# Side-chain substitutions in a minibinder against a DUF1090 family protein

The target is a DUF1090 family protein from the Telluria group.

Target sequence: MMQMKTLAVLACFMASGTTQASSATPKDVQAFIRNANACEHFAGEFDGSLSEKRQREIERSVVKHCQAAQKQLEQLSAKYKNDPRVSEIIRAQTNDSVTSFR

Starting binder sequence: MEELERIAREFIELIKSGSYSFSDLERFLRKNITPDRAQDFYKALYDYFKRNDDDSFSRRLRKKFLRFVFFFQIELRREAERRRGRLRFAA

Predicted starting complex, target first:
């Protein structure tokens, strides 16, 4: 127990963002990162000159991924509130599109 | 479309005033834009930014406000769909 907490602190200290965080990142946080990135991507892809069909596809993708990311953000922030390493990953991977979508 | 262009100009002037919150912007849009016109309003604002590319707005700010209006029109349409579902459900 003590050694695992020490390793986590050391990894955070050594790299500030621990370059191995992706392999040690919990699977539920990985799922959040995928949704958060998709939310940002589709929100930035929307363009008024696109076809009506494409605009609708982007809208559906935005709703799907941004809502999922927001729900995951709430749940994961609570779950990992006492784990500074994982909480920092969640914070760093949270983007403006996730936080501004309603 | 001439009305939506006027509303877009007023929206821009509200932003330029510098004393707004995003709640103020949403309140303005809800007062002026119905669900069936929201996508046309996005297009009017998009065209306004293209015509006025030498405006005081940076490219980053233009994208930020366009995203805000894009998310607004999604929310407004979904609210209208939920309202229709409730009326059918209640009847």
């Amino acid at each position: 127990m003590m050694q695992m907490k020490t390793l986590a602190v050391l990894a955070c200290f050594m790299a500030s963002g621990t370059t191995q965080a992706s392999s040690a990142t919990p699977k539920d946080v990985q799922a959040f990162i995928r949704n958060a990135n998709a939310c940002e991507h589709f929100a930035g892809e929307f363009d008024g000159s696109l076809s009506e069909k494409r605009q609708r596809e982007i809208e559906r993708s935005v709703v799907k991924h941004c809502q999922a990311a927001q729900k995951q953000l709430e749940q994961l922030s609570a779950k990992y509130k006492n784990d500074p390493r994982v909480s920092e990953i969640i914070r760093a991977q949270t983007n403006d599109s996730v936080t501004s979508f309603r | 479309m001439e009305e939506l262009e006027r509303i877009a100009r007023e929206f821009i002037e509200l932003i330029k005033s510098g004393s707004y919150s995003f709640s103020d912007l949403e309140r303005f849009l809800r007062k002026n834009i119905t669900p069936d016109r929201a996508q046309d309003f996005y297009k009017a604002l998009y065209d306004y930014f293209k015509r006025n590319d030498d405006d005081s707005f940076s490219r980053r700010l233009r994208k930020k406000f366009l995203r805000f209006v894009f998310f607004f029109q999604i929310e407004l349409r979904r609210e209208a769909e939920r309202r229709r579902g409730r009326l059918r459900f209640a009847a």

All structures here are computer models, and every effect on binding is a prediction that no experiment has checked.

## Round 1: E75A

What happens when E75A shortens a glutamate in the binder's fourth helix?

The variant ranks about level with the starting design, which remains the template, the best design so far. Glu75 packs against target Arg102 and forms a salt bridge with it, whereas alanine only grazes it. A new salt bridge between binder Lys43 and target Glu52 may offset the loss.

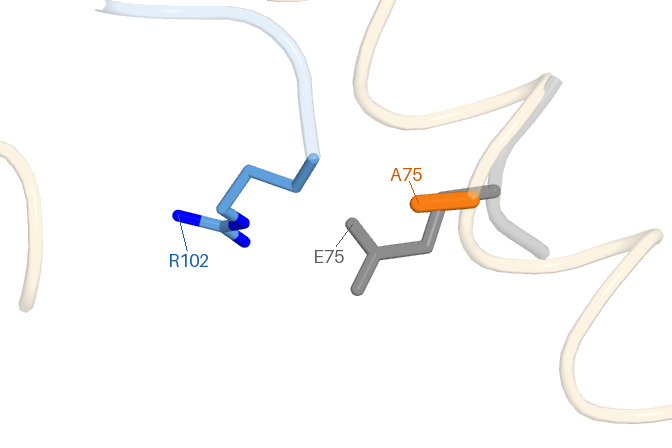
E75A beside target Arg102, with the old side chain in gray, the new one in orange and the target in blue. Only one of the repeated predictions is pictured each time, with dashes for its possible hydrogen bonds; the text counts only contacts that most of the models share.

## Round 2: R78I

How does the binder fare with R78I, one turn further along helix 4?

Predicted affinity decreases, so the template keeps Arg78. Arginine rests against target Val63, while isoleucine finds no lasting partner. One possible cost is a branched hydrophobic group left without a surface to cover.

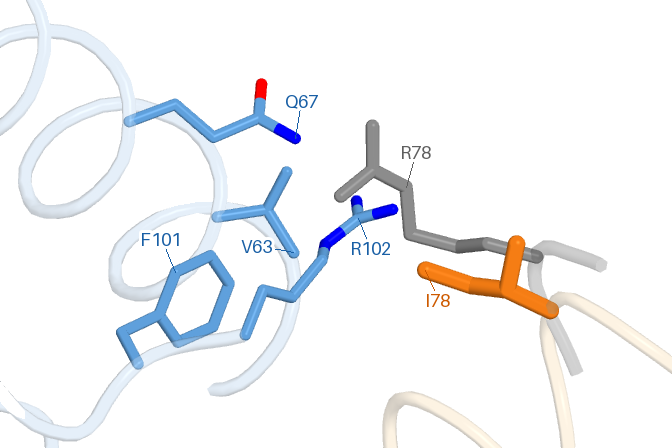
R78I with target Val63, Gln67, Phe101 and Arg102.

## Round 3: R67G

What follows when R67G removes a side chain from helix 4?

The design ranks far worse and is dropped. Arg67 packs against target Asp96 and hydrogen-bonds to target Ser97, but the glycine variant has no reliably modeled position on the target. Glycine cannot replace those side-chain interactions and may also loosen the helix.

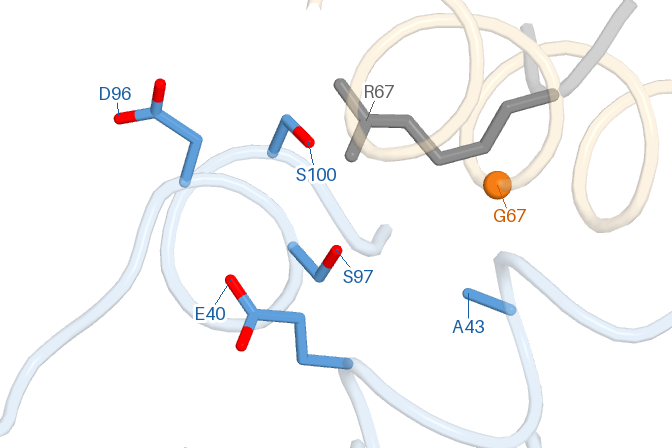
R67G near target Asp96, Ser97 and Ser100.

## Round 4: R78S

Does R78S, which puts a small polar residue in helix 4, change the ranking?

It makes little difference, and the template stays. Serine gives up arginine's contact with target Val63, and binder Gln39 loses its hydrogen bond to target Gln55. Losing the Val63 contact is therefore unlikely to explain the isoleucine result by itself.

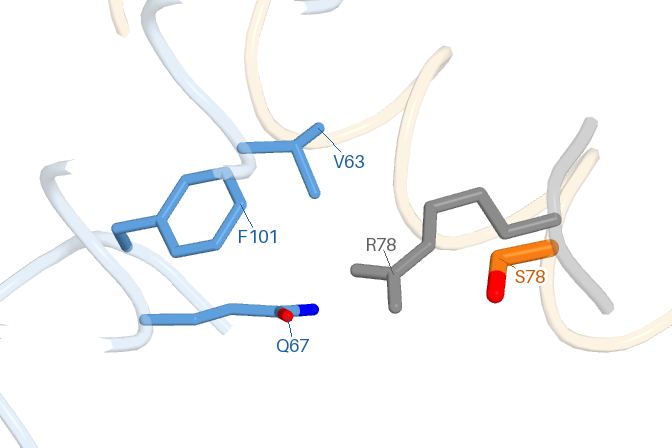
R78S with target Val63, Gln67 and Phe101.

## Round 5: F71H

What does exchanging one ring for another in helix 4, through F71H, do?

Predicted affinity decreases sharply, and Phe71 is retained. Its ring nestles among target Ala43, Val62, Ser97, Ser100 and Phe101. With histidine the modeled complex becomes uncertain, suggesting that a smaller, more polar ring suits this partly hydrophobic pocket poorly.

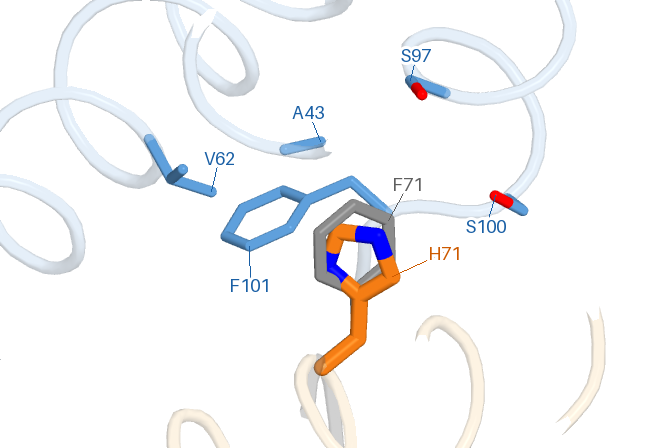
F71H laid onto the template's pose, among target Ala43, Val62, Ser97, Ser100 and Phe101.

## Round 6: R78G

How does helix 4 respond to the glycine of R78G?

By the score, the variant is comparable to the template, which is kept. As with serine, steady contact with target Val63 disappears, along with the hydrogen bond from binder Gln39 to target Gln55. Position 78 appears not to need a side chain.

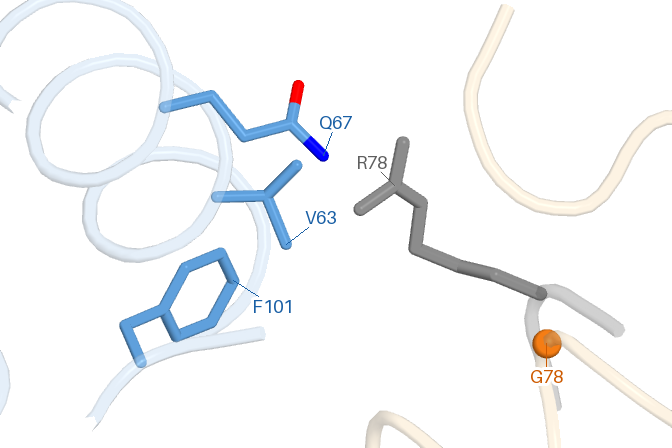
R78G with target Val63, Gln67 and Phe101.

## Round 7: I74W

What is the effect of I74W, which enlarges a hydrophobic residue in helix 4?

The result is far inferior by the score and is discarded. Ile74 fits against target Glu59, Val62 and Phe101, while the tryptophan variant cannot be placed with confidence. The indole ring is probably too bulky for this space.

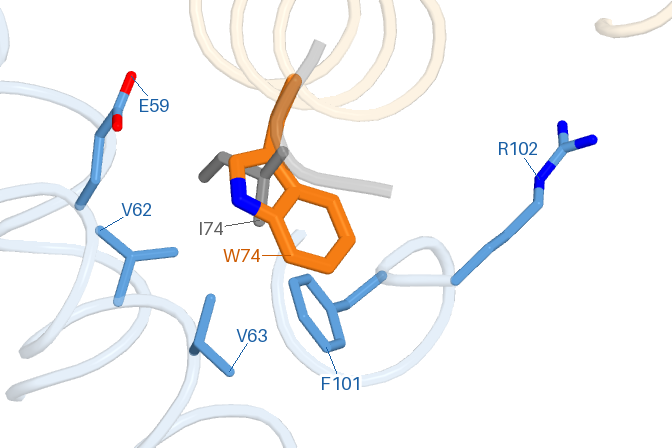
I74W near target Glu59, Val62, Val63 and Phe101.

## Round 8: F71R

Where does F71R, bringing a long cationic side chain to helix 4, rank?

It ranks far worse, leaving the template unchanged. Phenylalanine's packing around target Ala43, Val62 and Phe101 gives way to an unreliable model. Arginine would likely have to bury its charge to occupy the same pocket.

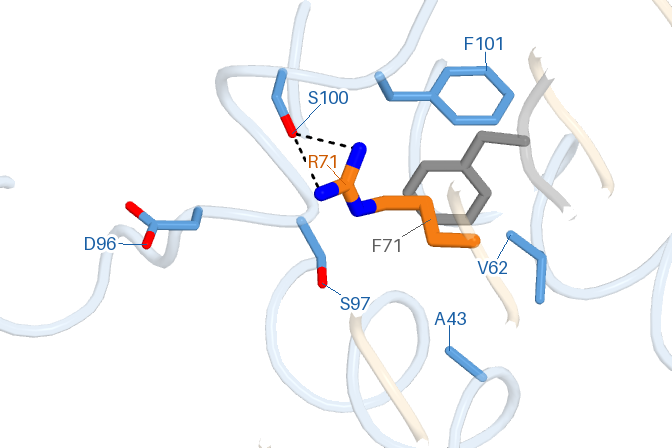
F71R among target Ala43, Val62, Asp96 and Phe101.

## Round 9: F71D

What about the opposite charge at that position, with F71D?

Again predicted affinity decreases steeply, and the substitution is set aside. No dependable binding arrangement emerges. Short and strongly hydrated, aspartate presumably cannot stand in for a ring lying against target Val62 and Phe101.

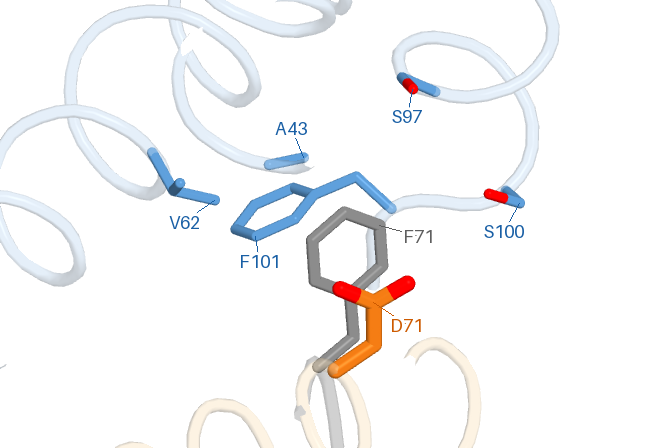
F71D among target Ala43, Val62, Ser97, Ser100 and Phe101.

## Round 10: R67W

How does R67W, placing a large aromatic residue in helix 4, compare with the template?

It is far inferior by the score, so Arg67 stays. The variant's placement is too uncertain to assign contacts. Together with the glycine result, this suggests that target Asp96 and Ser97 favor arginine's flexible reach, charge and hydrogen bonding, which bulk alone cannot supply.

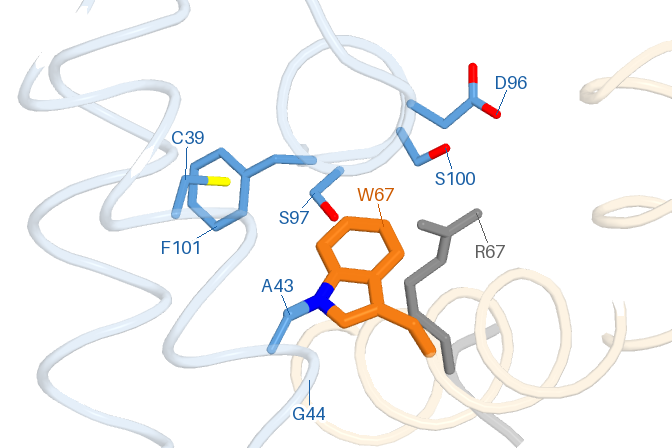
R67W near target Ala43, Asp96, Ser97 and Ser100.

## Round 11: F71P

What comes of introducing proline into helix 4 with F71P?

The design ranks far worse and is not kept. The model no longer settles on a trustworthy complex. Proline probably leaves phenylalanine's pocket by target Val62 and Phe101 unfilled, and its lack of a backbone amide hydrogen may disrupt the helix.

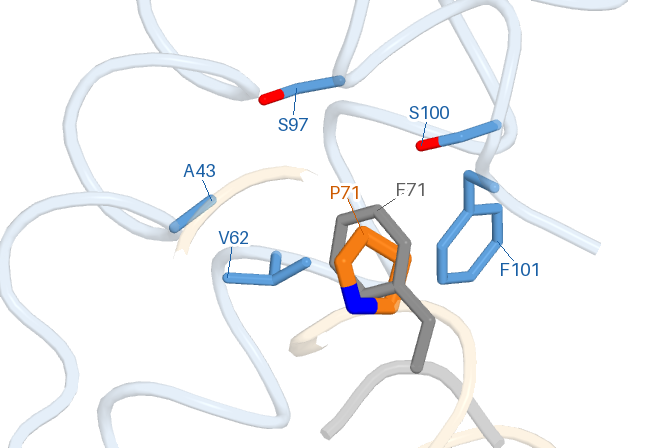
F71P among target Ala43, Val62, Ser97, Ser100 and Phe101.

## Round 12: Y46W

What happens when Y46W enlarges an aromatic residue in the binder's third helix?

Predicted affinity increases, and this design becomes the template. Tyr46 touches and hydrogen-bonds to target Asp47. Tryptophan gives up that bond but lies across Asp47, Gly48 and Ser49 of the target loop, while binder Tyr42 also gains contact with Asp47. Broader coverage seems to outweigh the hydrogen bond, perhaps because glycine leaves the loop's backbone accessible to a flat ring.

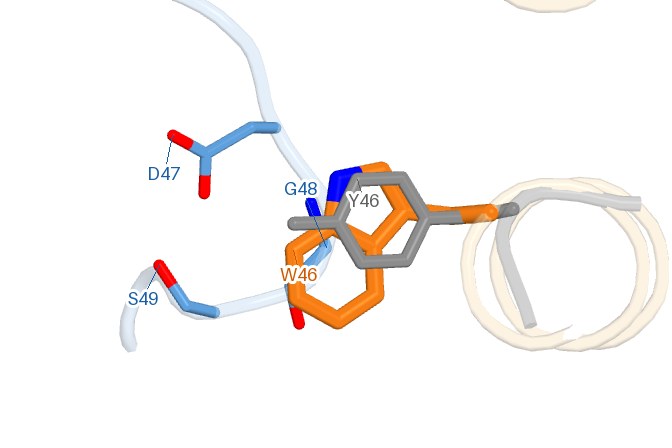
Y46W beside target Asp47, Gly48 and Ser49.

## Round 13: F70L

With Trp46 in place, how does F70L, an aromatic-to-aliphatic substitution in helix 4, fare?

It ranks better and is carried forward. In the template, Phe70 contacts target Phe46, Glu59 and Val62, whereas leucine sits against target Ala43 and Phe46. Binder Arg67 adds packing against target Ser97, and binder Gln39 loses its hydrogen bond to target Arg56. The smaller side chain may let the helix seat more comfortably, though the contacts alone do not establish why.

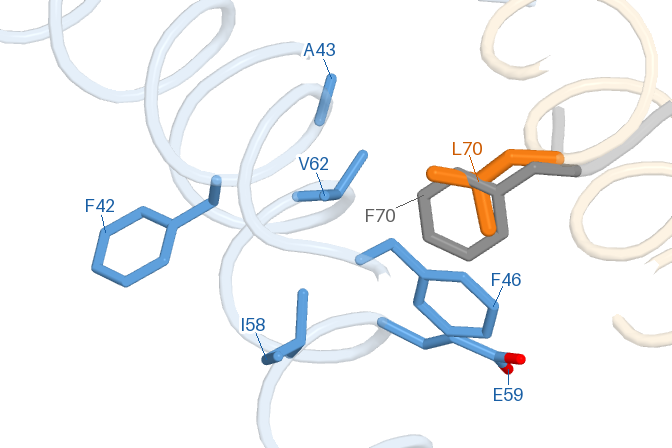
F70L near target Ala43, Phe46, Glu59 and Val62.

## Round 14: Q39R

What does Q39R in helix 3 do to the template carrying Trp46 and Leu70?

The variant is superior by the score and takes over as the template. Gln39 hydrogen-bonds to target Gln55, while arginine instead lies against target Arg56 and forms a salt bridge with target Glu59. That charge pairing plausibly accounts for the gain, even though binder Ile74 loses contact with target Phe101.

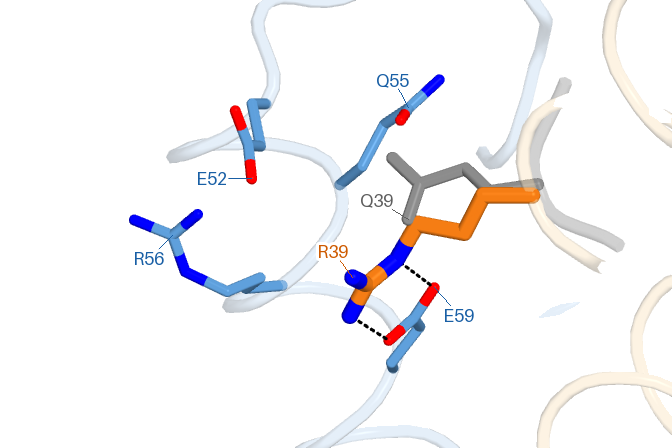
Q39R with target Glu52, Gln55, Arg56 and Glu59.

## Round 15: Y42K

How does another positive charge in helix 3, from Y42K, affect the design?

Predicted affinity decreases, so the template retains Tyr42. Tyrosine packs against target Phe46 and Asp47 and hydrogen-bonds to the Phe46 backbone. Lysine still touches Phe46 and forms a salt bridge with target Glu59, but loses the backbone bond and the Asp47 contact.

Contacts shift elsewhere too. Binder Leu66 meets target Phe46, and binder Ile74 reaches target Val63 and Phe101. However, binder Arg67 stops packing against target Asp96, and binder Leu70 leaves target Ala43 and Phe46. The new interactions apparently do not repay these losses.

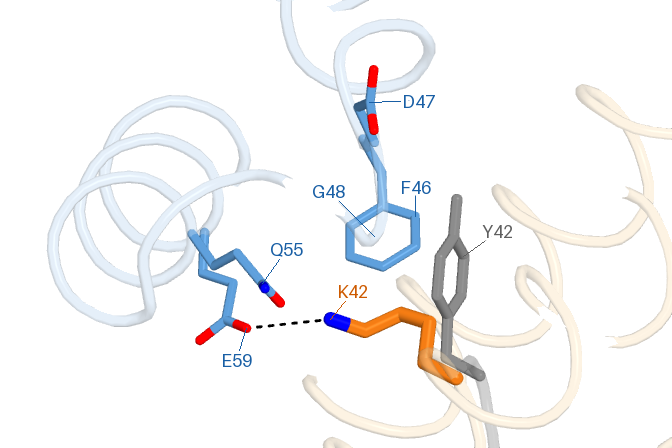
Y42K near target Phe46, Asp47, Gly48 and Glu59.

## Round 16: F89L

What results from F89L, near the far end of helix 4?

Predicted affinity is essentially unchanged, and the template keeps Phe89. Neither side chain makes lasting contact with the target, which probably explains the neutral result.

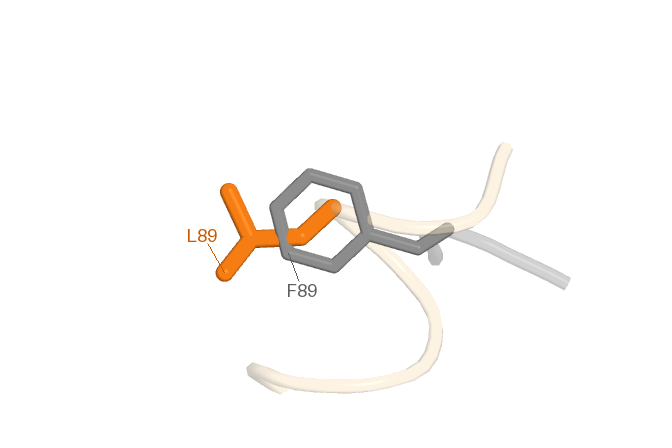
F89L with the old binder laid onto the new pose, and no target residue near enough to draw.

## What the target wants from a binder

The best design combines Y46W, F70L and Q39R. It ranks far better than the starting binder, and its interface is modeled with confidence.

Final binder sequence: MEELERIAREFIELIKSGSYSFSDLERFLRKNITPDRARDFYKALWDYFKRNDDDSFSRRLRKKFLRFVLFFQIELRREAERRRGRLRFAA

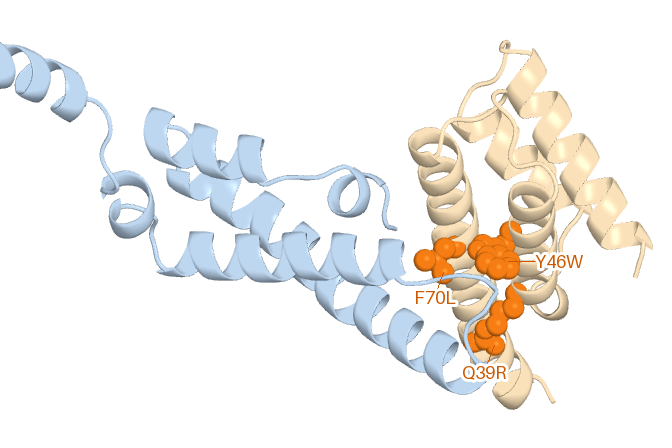
The whole final complex, with the target in pale blue, the binder in pale orange and the side chains changed by Q39R, Y46W and F70L as orange spheres.

On binder helix 4, the predictions favor a closely fitted hydrophobic core. Phe71 fills the pocket lined by target Ala43, Val62, Ser97, Ser100 and Phe101, flanked by the medium-sized aliphatic side chains of binder Leu70 and Ile74. Position 67 favors arginine, which in the final model forms a salt bridge with target Asp96 and a hydrogen bond with target Ser97.

On binder helix 3, they favor aromatic residues against the target loop from Phe46 to Ser49: a broad tryptophan at 46, and a tyrosine at 42 that can also bond to the backbone. Arginine at 39 pairs with target Glu59, which binder Gln73 and Arg77 also engage, although those two are never varied.

The predictions argue against polar, charged or helix-breaking residues at binder position 71, tryptophan at 74, glycine or tryptophan at 67, and lysine at 42. The binder's periphery is more forgiving. Position 75 accepts alanine, 89 accepts leucine, and 78 accepts serine or glycine, though isoleucine there lowers predicted affinity.